# Editing a nanobody against a Pseudomonas short-chain dehydrogenase

The surface covered by this nanobody combined strands and loops near the N-terminus of a Pseudomonas short-chain dehydrogenase with the faces of neighboring helices. It offered an exposed stretch of backbone and a mixture of aromatic, aliphatic and charged side chains. All structures and binding effects described here were computed, and none was tested by experiment.

Target sequence: MSDQVIPRYLPIDTYDAESPVLFINTQKELSDMAACAMHRFVVVRDLADTFSSLDLKGISDCDLTRITSAVHLLMREGCAILNVIQTRALQREEGFKTAL

Starting nanobody: QVQLVESGGGLVQPGGSLRLSCAASGFTFRDYEMNWVRQPPGKGLEWVSAIKQDEKTKYYADSVEGRFTIIRDNDKKMVYLQMTSLKTEDTAVYYCARVVPYDSSETIVPMTPEGQGTQVTVSS

Computed backbone of the complex, before any changes:
Amino acid sequence: MSDQVIPRYLPIDTYDAESPVLFINTQKELSDMAACAMHRFVVVRDLADTFSSLDLKGISDCDLTRITSAVHLLMREGCAILNVIQTRALQREEGFKTAL
Amino acid sequence: QVQLVESGGGLVQPGGSLRLSCAASGFTFRDYEMNWVRQPPGKGLEWVSAIKQDEKTKYYADSVEGRFTIIRDNDKKMVYLQMTSLKTEDTAVYYCARVVPYDSSETIVPMTPEGQGTQVTVSS
Repeated sequence: MSDQVIPRYLPIDTYDAESPVLFINTQKELSDMAACAMHRFVVVRDLADTFSSLDLKGISDCDLTRITSAVHLLMREGCAILNVIQTRALQREEGFKTAL
Repeated sequence: QVQLVESGGGLVQPGGSLRLSCAASGFTFRDYEMNWVRQPPGKGLEWVSAIKQDEKTKYYADSVEGRFTIIRDNDKKMVYLQMTSLKTEDTAVYYCARVVPYDSSETIVPMTPEGQGTQVTVSS
């Protein structure tokens, strides 16, 4: 079974229904992919910072669900990109060792 | 209005061949990388093949490498997928898709099916 081959485009299932599907371009420079993942994590961090300073007594269940869904989406995308980065880094390490 | 119309699917036996076609309109076809994606029964979309604007640079998923050939004709605004040595695992609805040009920071790429797709069924 081929377990190290990453397809050029890897789907991110951000939705369980028949919505449009987003793909990771697995061939981007690792630095560009890292920036993309970091941006998502930074947005989540900034949201958490904001909530740590808010009075949440007035927040609705509907608002909390919307915020949690956004965090979940950003974290799913960031982690999916990181998984590709990790796989490519391992492949580069193997390629470097064999190229001498 | 952007249109991608897929055709050429059908029922074939394992080991058989099919040629899929995709007719494009409503956008500057030669400016886009063109792709085939497929949706197996009960599963999400998976990427199959890509061809760059130069009509020469081609990429394939490992599962179809050596069996499928992607072809494009920029003058006719057509994309083709020549499929040979078909397996039951190739059963899916096949869509052509364009990669929307983004700036150099495009790690996440939308490949939304814009047509109805064409059904390929491989069974004994």

Residues are numbered sequentially along each chain, without an antibody numbering scheme. The nanobody's third variable loop, CDR3, ran alongside a target strand, with binder T107, V109 and M111 forming backbone hydrogen bonds to target N25, F23 and V21, respectively. Binder E33, W47, Y59 and D62 met the target's N-terminal segment between V5 and Y9.

## 1. E106G

E106G removed a CDR3 glutamate that only grazed target N25 and K28. Computed against the starting design, the edit was negative for binding. The variant could not be placed reliably on the target, and the glutamate's faint contacts did not explain the loss. The starting design was kept.

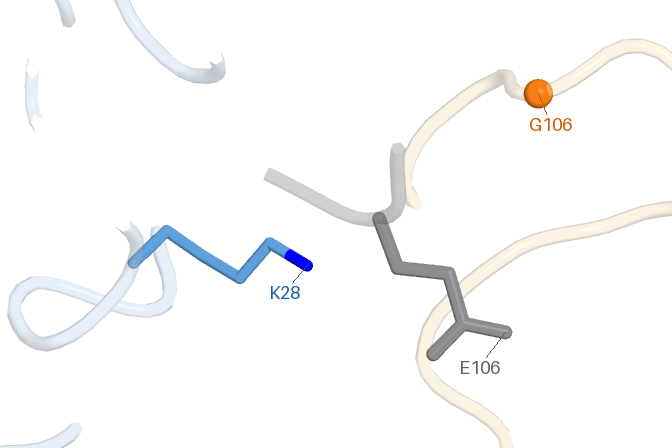
E106G near target K28, with the variant laid onto the earlier pose, the old side chain in gray, the new residue in orange and the target in blue. Each close-up shows one of several predicted models, with close polar atoms joined by dashes; the text counts only contacts that most of the models share.

## 2. M111Y

M111Y replaced a CDR3 methionine that rested against target Y9 and F23 while its backbone bonded to V21. Following the edit, the complex was predicted to be much less stable, and methionine stayed. No convincing binding arrangement emerged. A flexible methionine could probably fit against these aromatic residues in a way that a broad, rigid ring could not.

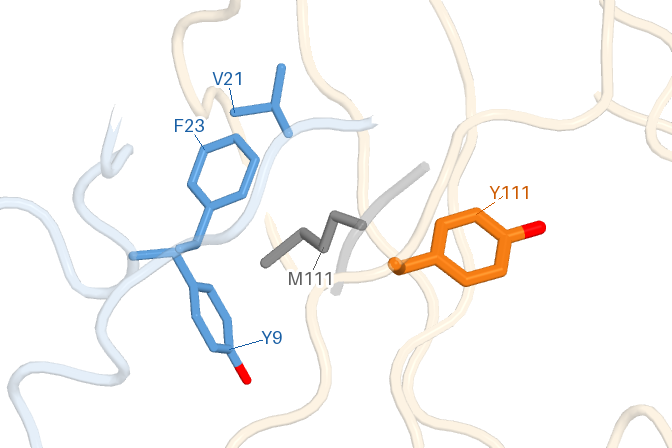
M111Y laid onto the earlier pose, with target Y9, V21 and F23.

## 3. P110I

P110I changed a CDR3 proline in light contact with target V21 and L22. The predicted change in binding was a large increase, making this the best design so far.

Isoleucine touched the same residues just as lightly, but binder Y102 now lay against target L22 and hydrogen-bonded to E77. The benefit therefore seemed indirect. Proline restricts the backbone, whereas isoleucine suits extended strands, so the exchange may have let the loop settle more favorably.

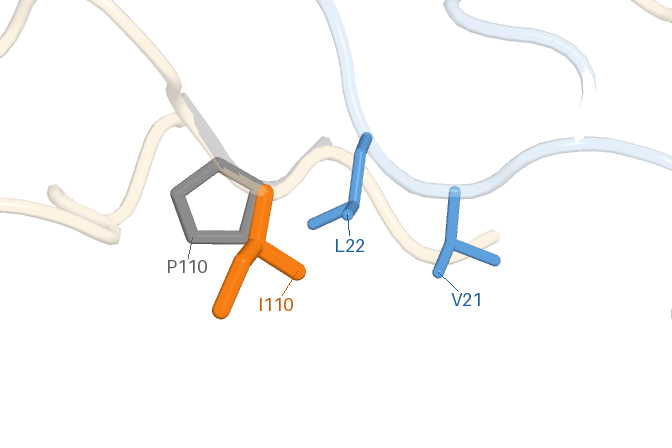
P110I beside target V21 and L22.

## 4. S105D+V109W

S105D+V109W was made with P110I in place. Binder S105 had a backbone hydrogen bond to target K28, while V109 contacted Y9 and F23 and paired with the F23 backbone. Computed against the best design so far, the pair was strongly negative for binding and was dropped.

The nanobody's placement became uncertain. Tryptophan may have been too bulky for the paired strands, although its effect could not be separated from that of the aspartate.

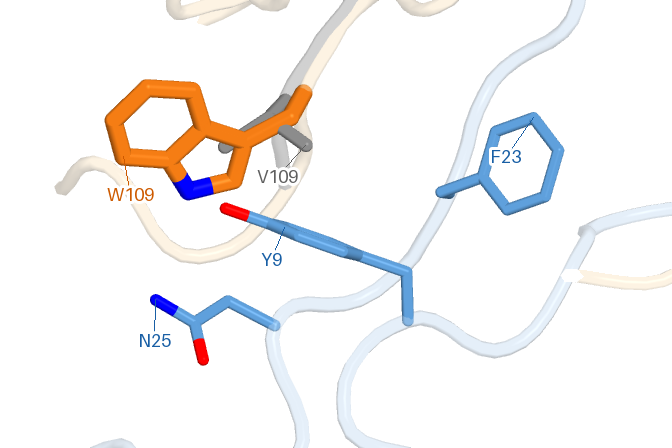
V109W with target Y9, F23 and N25.

## 5. M111Y

M111Y was tried again, now on the P110I design, where methionine still contacted target Y9 and F23 and bonded to the V21 backbone. Following the edit, the modeled complex was much less stable, so it was set aside. Again there was no dependable pose. The same result in both backgrounds suggested a poor local fit for tyrosine.

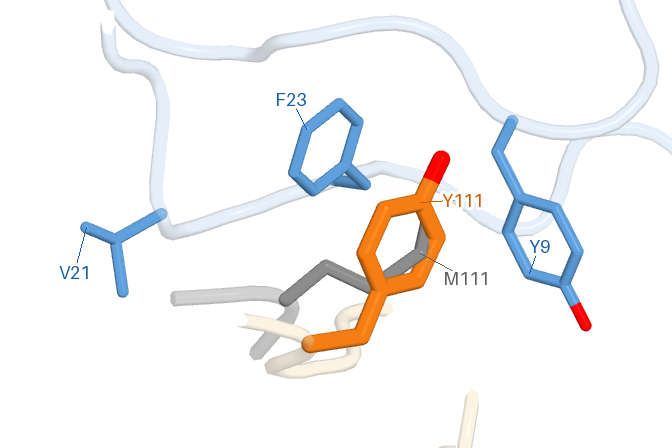
M111Y with target Y9, V21 and F23.

## 6. A50S

A50S added a hydroxyl at the edge of the binder's CDR2, where alanine brushed target Y9. Essentially no change in binding was predicted, and the edit was not carried forward. Serine made only glancing contact with target R8 and Y9, so its hydroxyl apparently found no useful partner.

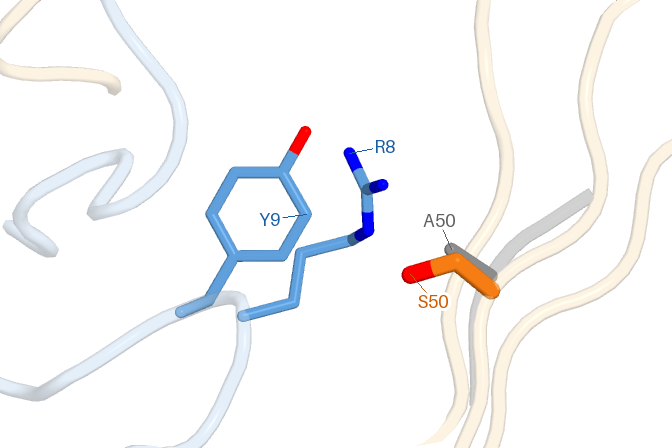
A50S near target R8 and Y9.

## 7. Y102S

Y102S removed the CDR3 ring that lay against target L22 and E77 and hydrogen-bonded to the latter. Computed against the best design so far, it was negative for binding, and tyrosine was retained.

Serine had no lasting contact with the target, although binder I110 now pressed against target V21. Serine also carries a hydroxyl, but it was probably too short to reach E77 or cover the leucine.

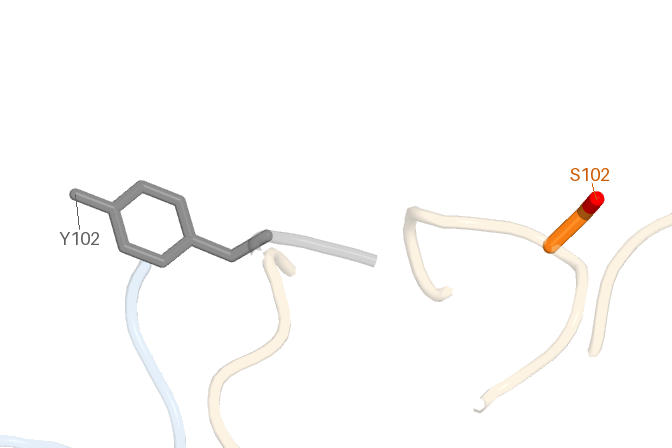
Y102S with the old binder laid onto the new pose and no target residue close enough to draw.

## 8. E106G

E106G was repeated with P110I present, where the glutamate still skimmed target N25 and K28. Following the edit, the complex was predicted to be about equally stable, and the best design so far stood.

Glycine kept those light contacts. Comparison with design 1 suggested that the P110I loop better tolerated glycine's flexibility. Binder Y102 lost its hydrogen bond to target E77 at little apparent cost, hinting that the ring's packing mattered more than that bond.

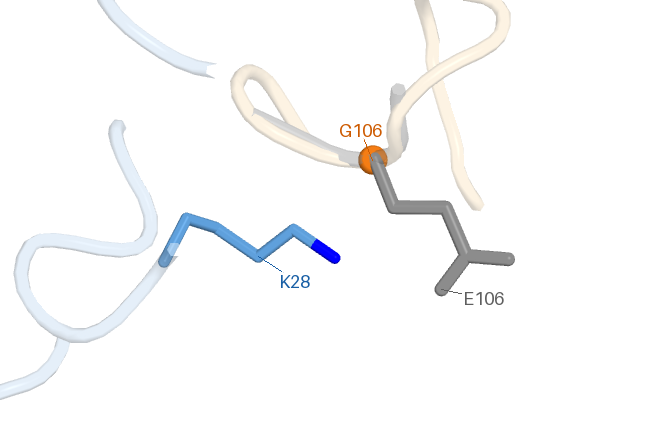
E106G near target K28.

## 9. M111R

M111R put a positive charge where methionine sat against target Y9 and F23 and paired with the V21 backbone. The predicted change in binding was a large decrease, and the edit was discarded.

No trustworthy pose was found. Arginine is flexible, but it is longer than methionine and its charged tip is costly to remove from water. Together with M111Y, this suggested a site suited to a nonpolar side chain of modest bulk.

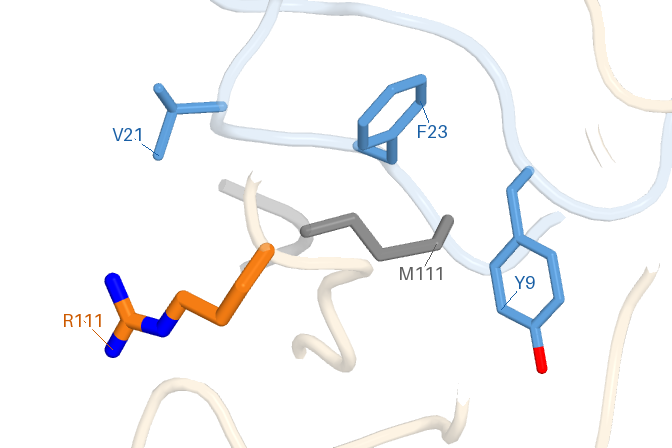
M111R with target Y9, V21 and F23.

## 10. N35W+D103F

N35W+D103F introduced aromatic rings at binder N35, which grazed target Y9 from the end of CDR1, and at CDR3 residue D103, which contacted target C36. Computed against the best design so far, the pair was strongly negative for binding and was not kept.

Tryptophan met target Y9 and F23, and phenylalanine met H39. However, binder E33 and M111 lost their packing against Y9, and binder S105 lost its backbone bond to target K28. The new rings seemed to displace existing interactions, though neither edit could be blamed alone.

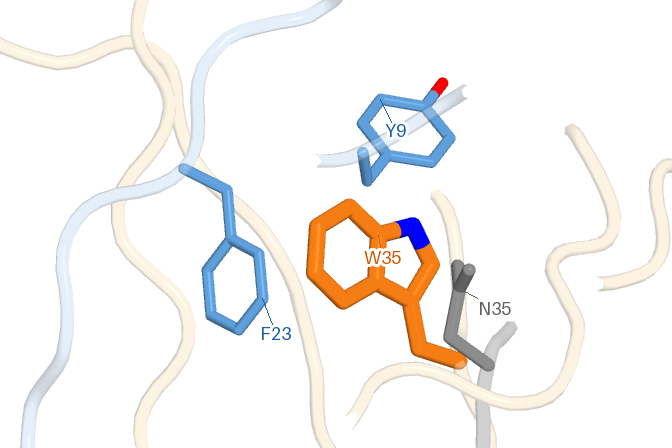
N35W with target Y9 and F23.

## 11. E106G+T107G

E106G+T107G stripped adjacent CDR3 side chains. Binder E106 only brushed target N25 and K28, whereas T107 bonded to the N25 backbone and nestled against helix residues M33, C36 and I81. Following these edits, the modeled complex was much less stable, and neither was adopted.

Binder G107 kept the backbone bond but lost the helix contacts, and a new salt bridge from binder D103 to target R40 did not compensate. Because E106G alone had been neutral in this background, T107G was the likely cause, although consecutive glycines may also have loosened the loop.

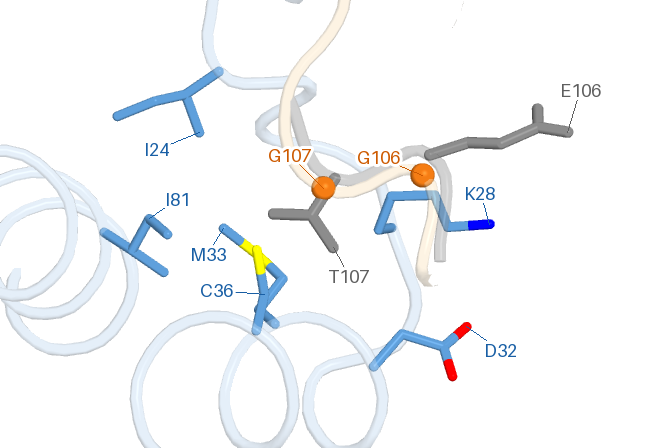
E106G+T107G with target I24, K28, D32, M33, C36 and I81.

## 12. Y102D

Y102D substituted an acid for the tyrosine that covered target L22 and both touched and hydrogen-bonded to E77. A large decrease in binding was predicted, so tyrosine remained. Like serine, aspartate made no persistent target contact. Its greater penalty may have come from placing a negative charge in the vicinity of E77.

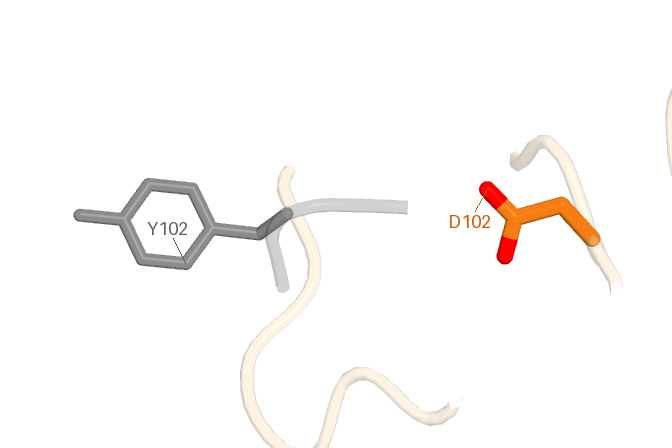
Y102D with the old binder laid onto the new pose and no target residue near enough to show.

## 13. T107R

T107R placed a long, charged side chain where threonine met target M33, C36 and I81 and paired with the N25 backbone. Computed against the best design so far, it was strongly negative for binding and was rejected. The variant had no well-defined position on the target. Arginine was probably too large and too polar for this mostly hydrophobic patch.

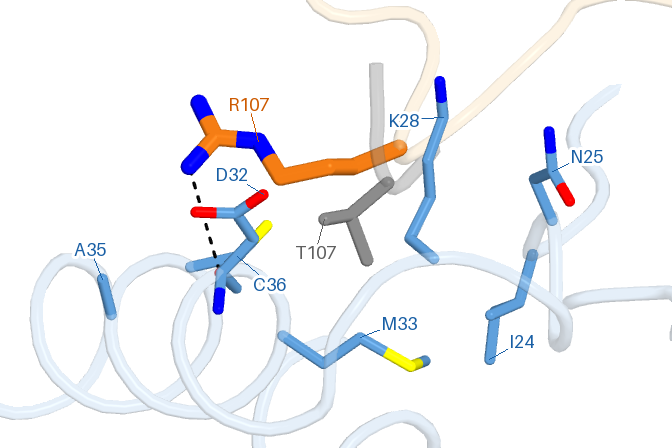
T107R with target I24, N25, K28, D32, M33, A35 and C36.

## 14. I108M

I108M exchanged a CDR3 isoleucine surrounded by target I12, L22, C36, E77 and I81. Following the edit, the complex was expected to be about as stable as before, and isoleucine stayed. Methionine preserved most of these contacts, trading target C36 for R40. The site appeared to accept either hydrophobic shape.

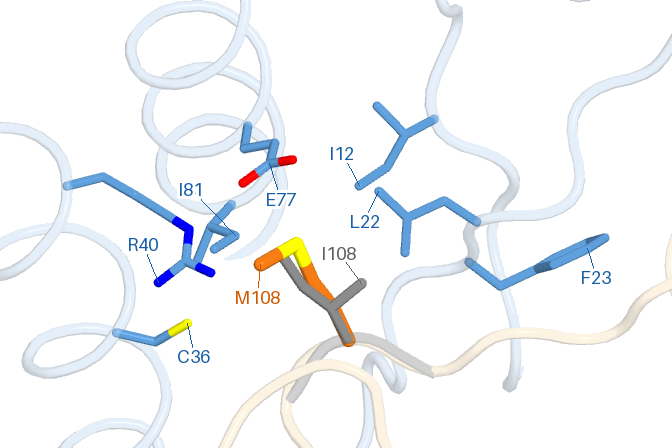
I108M with target I12, L22, F23, C36, R40, E77 and I81.

## 15. S105G+T107I

S105G+T107I changed the serine with a backbone hydrogen bond to target K28, along with the threonine that paired with N25 and contacted M33, C36 and I81. The predicted change in binding was an increase, and this became the best design so far.

Binder I107 kept the threonine's interactions and also reached target K28 and D32, while G105 lost the hydrogen bond and merely grazed K28. Isoleucine branches like threonine but is larger and nonpolar, so it plausibly filled the patch that glycine had vacated, without arginine's length or charge. Neither edit was tested alone, however, so the gain belonged to the pair.

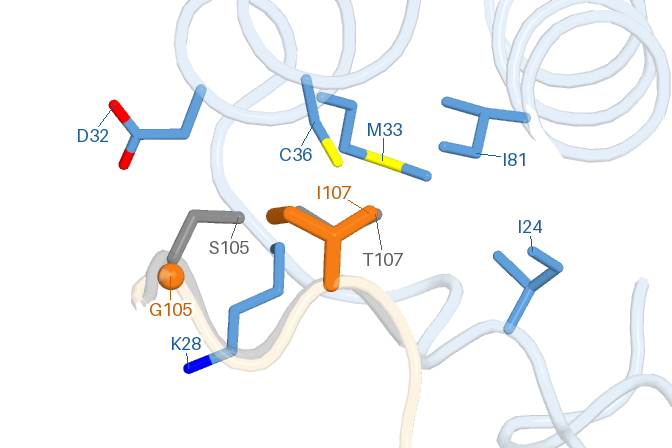
S105G+T107I with target I24, K28, D32, M33, C36 and I81.

## 16. K58T+E106A

K58T+E106A removed charges from the design carrying S105G+T107I+P110I. Binder K58, in the CDR2 region, had no sustained target contact, and E106 lightly touched target N25 and K28. Computed against the best design so far, the pair was flat for binding and was left out.

Threonine remained clear of the target, alanine kept the faint contacts, and binder W47 lost its packing against target P7. Both edited side chains were probably too peripheral to matter much.

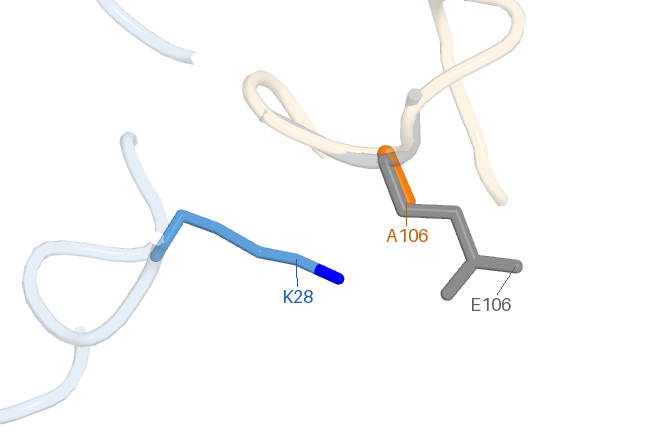
E106A near target K28.

## The resulting design and what the target favored

The best design overall carried S105G+T107I+P110I. It was predicted to bind far better than the starting nanobody, with moderate confidence in the modeled interface.

Final sequence: QVQLVESGGGLVQPGGSLRLSCAASGFTFRDYEMNWVRQPPGKGLEWVSAIKQDEKTKYYADSVEGRFTIIRDNDKKMVYLQMTSLKTEDTAVYYCARVVPYDSGEIIVIMTPEGQGTQVTVSS

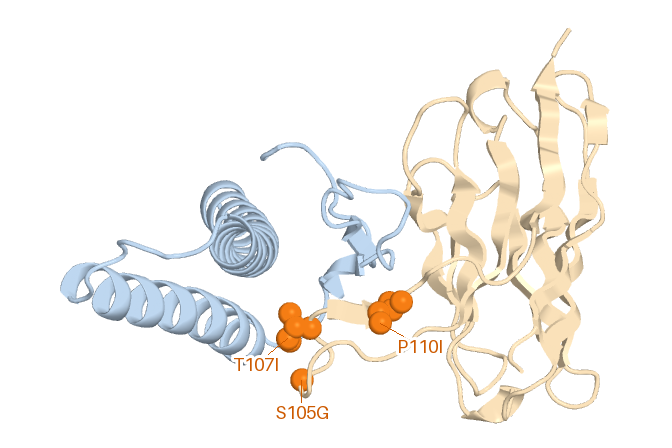
The whole final complex, with the target in pale blue, the binder in pale orange and the side chains that differ from the start as orange spheres.

The predictions favored a CDR3 whose positions 107, 109 and 111 paired with the backbone of target N25, F23 and V21, presenting medium-sized hydrophobic side chains along that stretch. Isoleucine at 107, introduced together with G105, faced the helices, and either isoleucine or methionine served at 108. Binder V109 and M111 covered target Y9 and F23. Isoleucine was preferred to proline at 110, apparently by helping binder Y102 reach target L22 and E77. Outside the loop, the unedited E33, W47, Y59 and D62 held the target's N-terminal segment.

Binder positions 50, 58 and, once I110 was present, 106 tolerated the edits tried without a predicted gain. The predictions argued against short polar or acidic residues at 102, glycine or arginine at 107, and tyrosine or arginine at 111. They also disfavored the paired edits that added large rings at 109 or at 35 and 103. Overall, they favored preserving the backbone pairing and Y102's ring while filling the adjacent nonpolar surface without crowding it.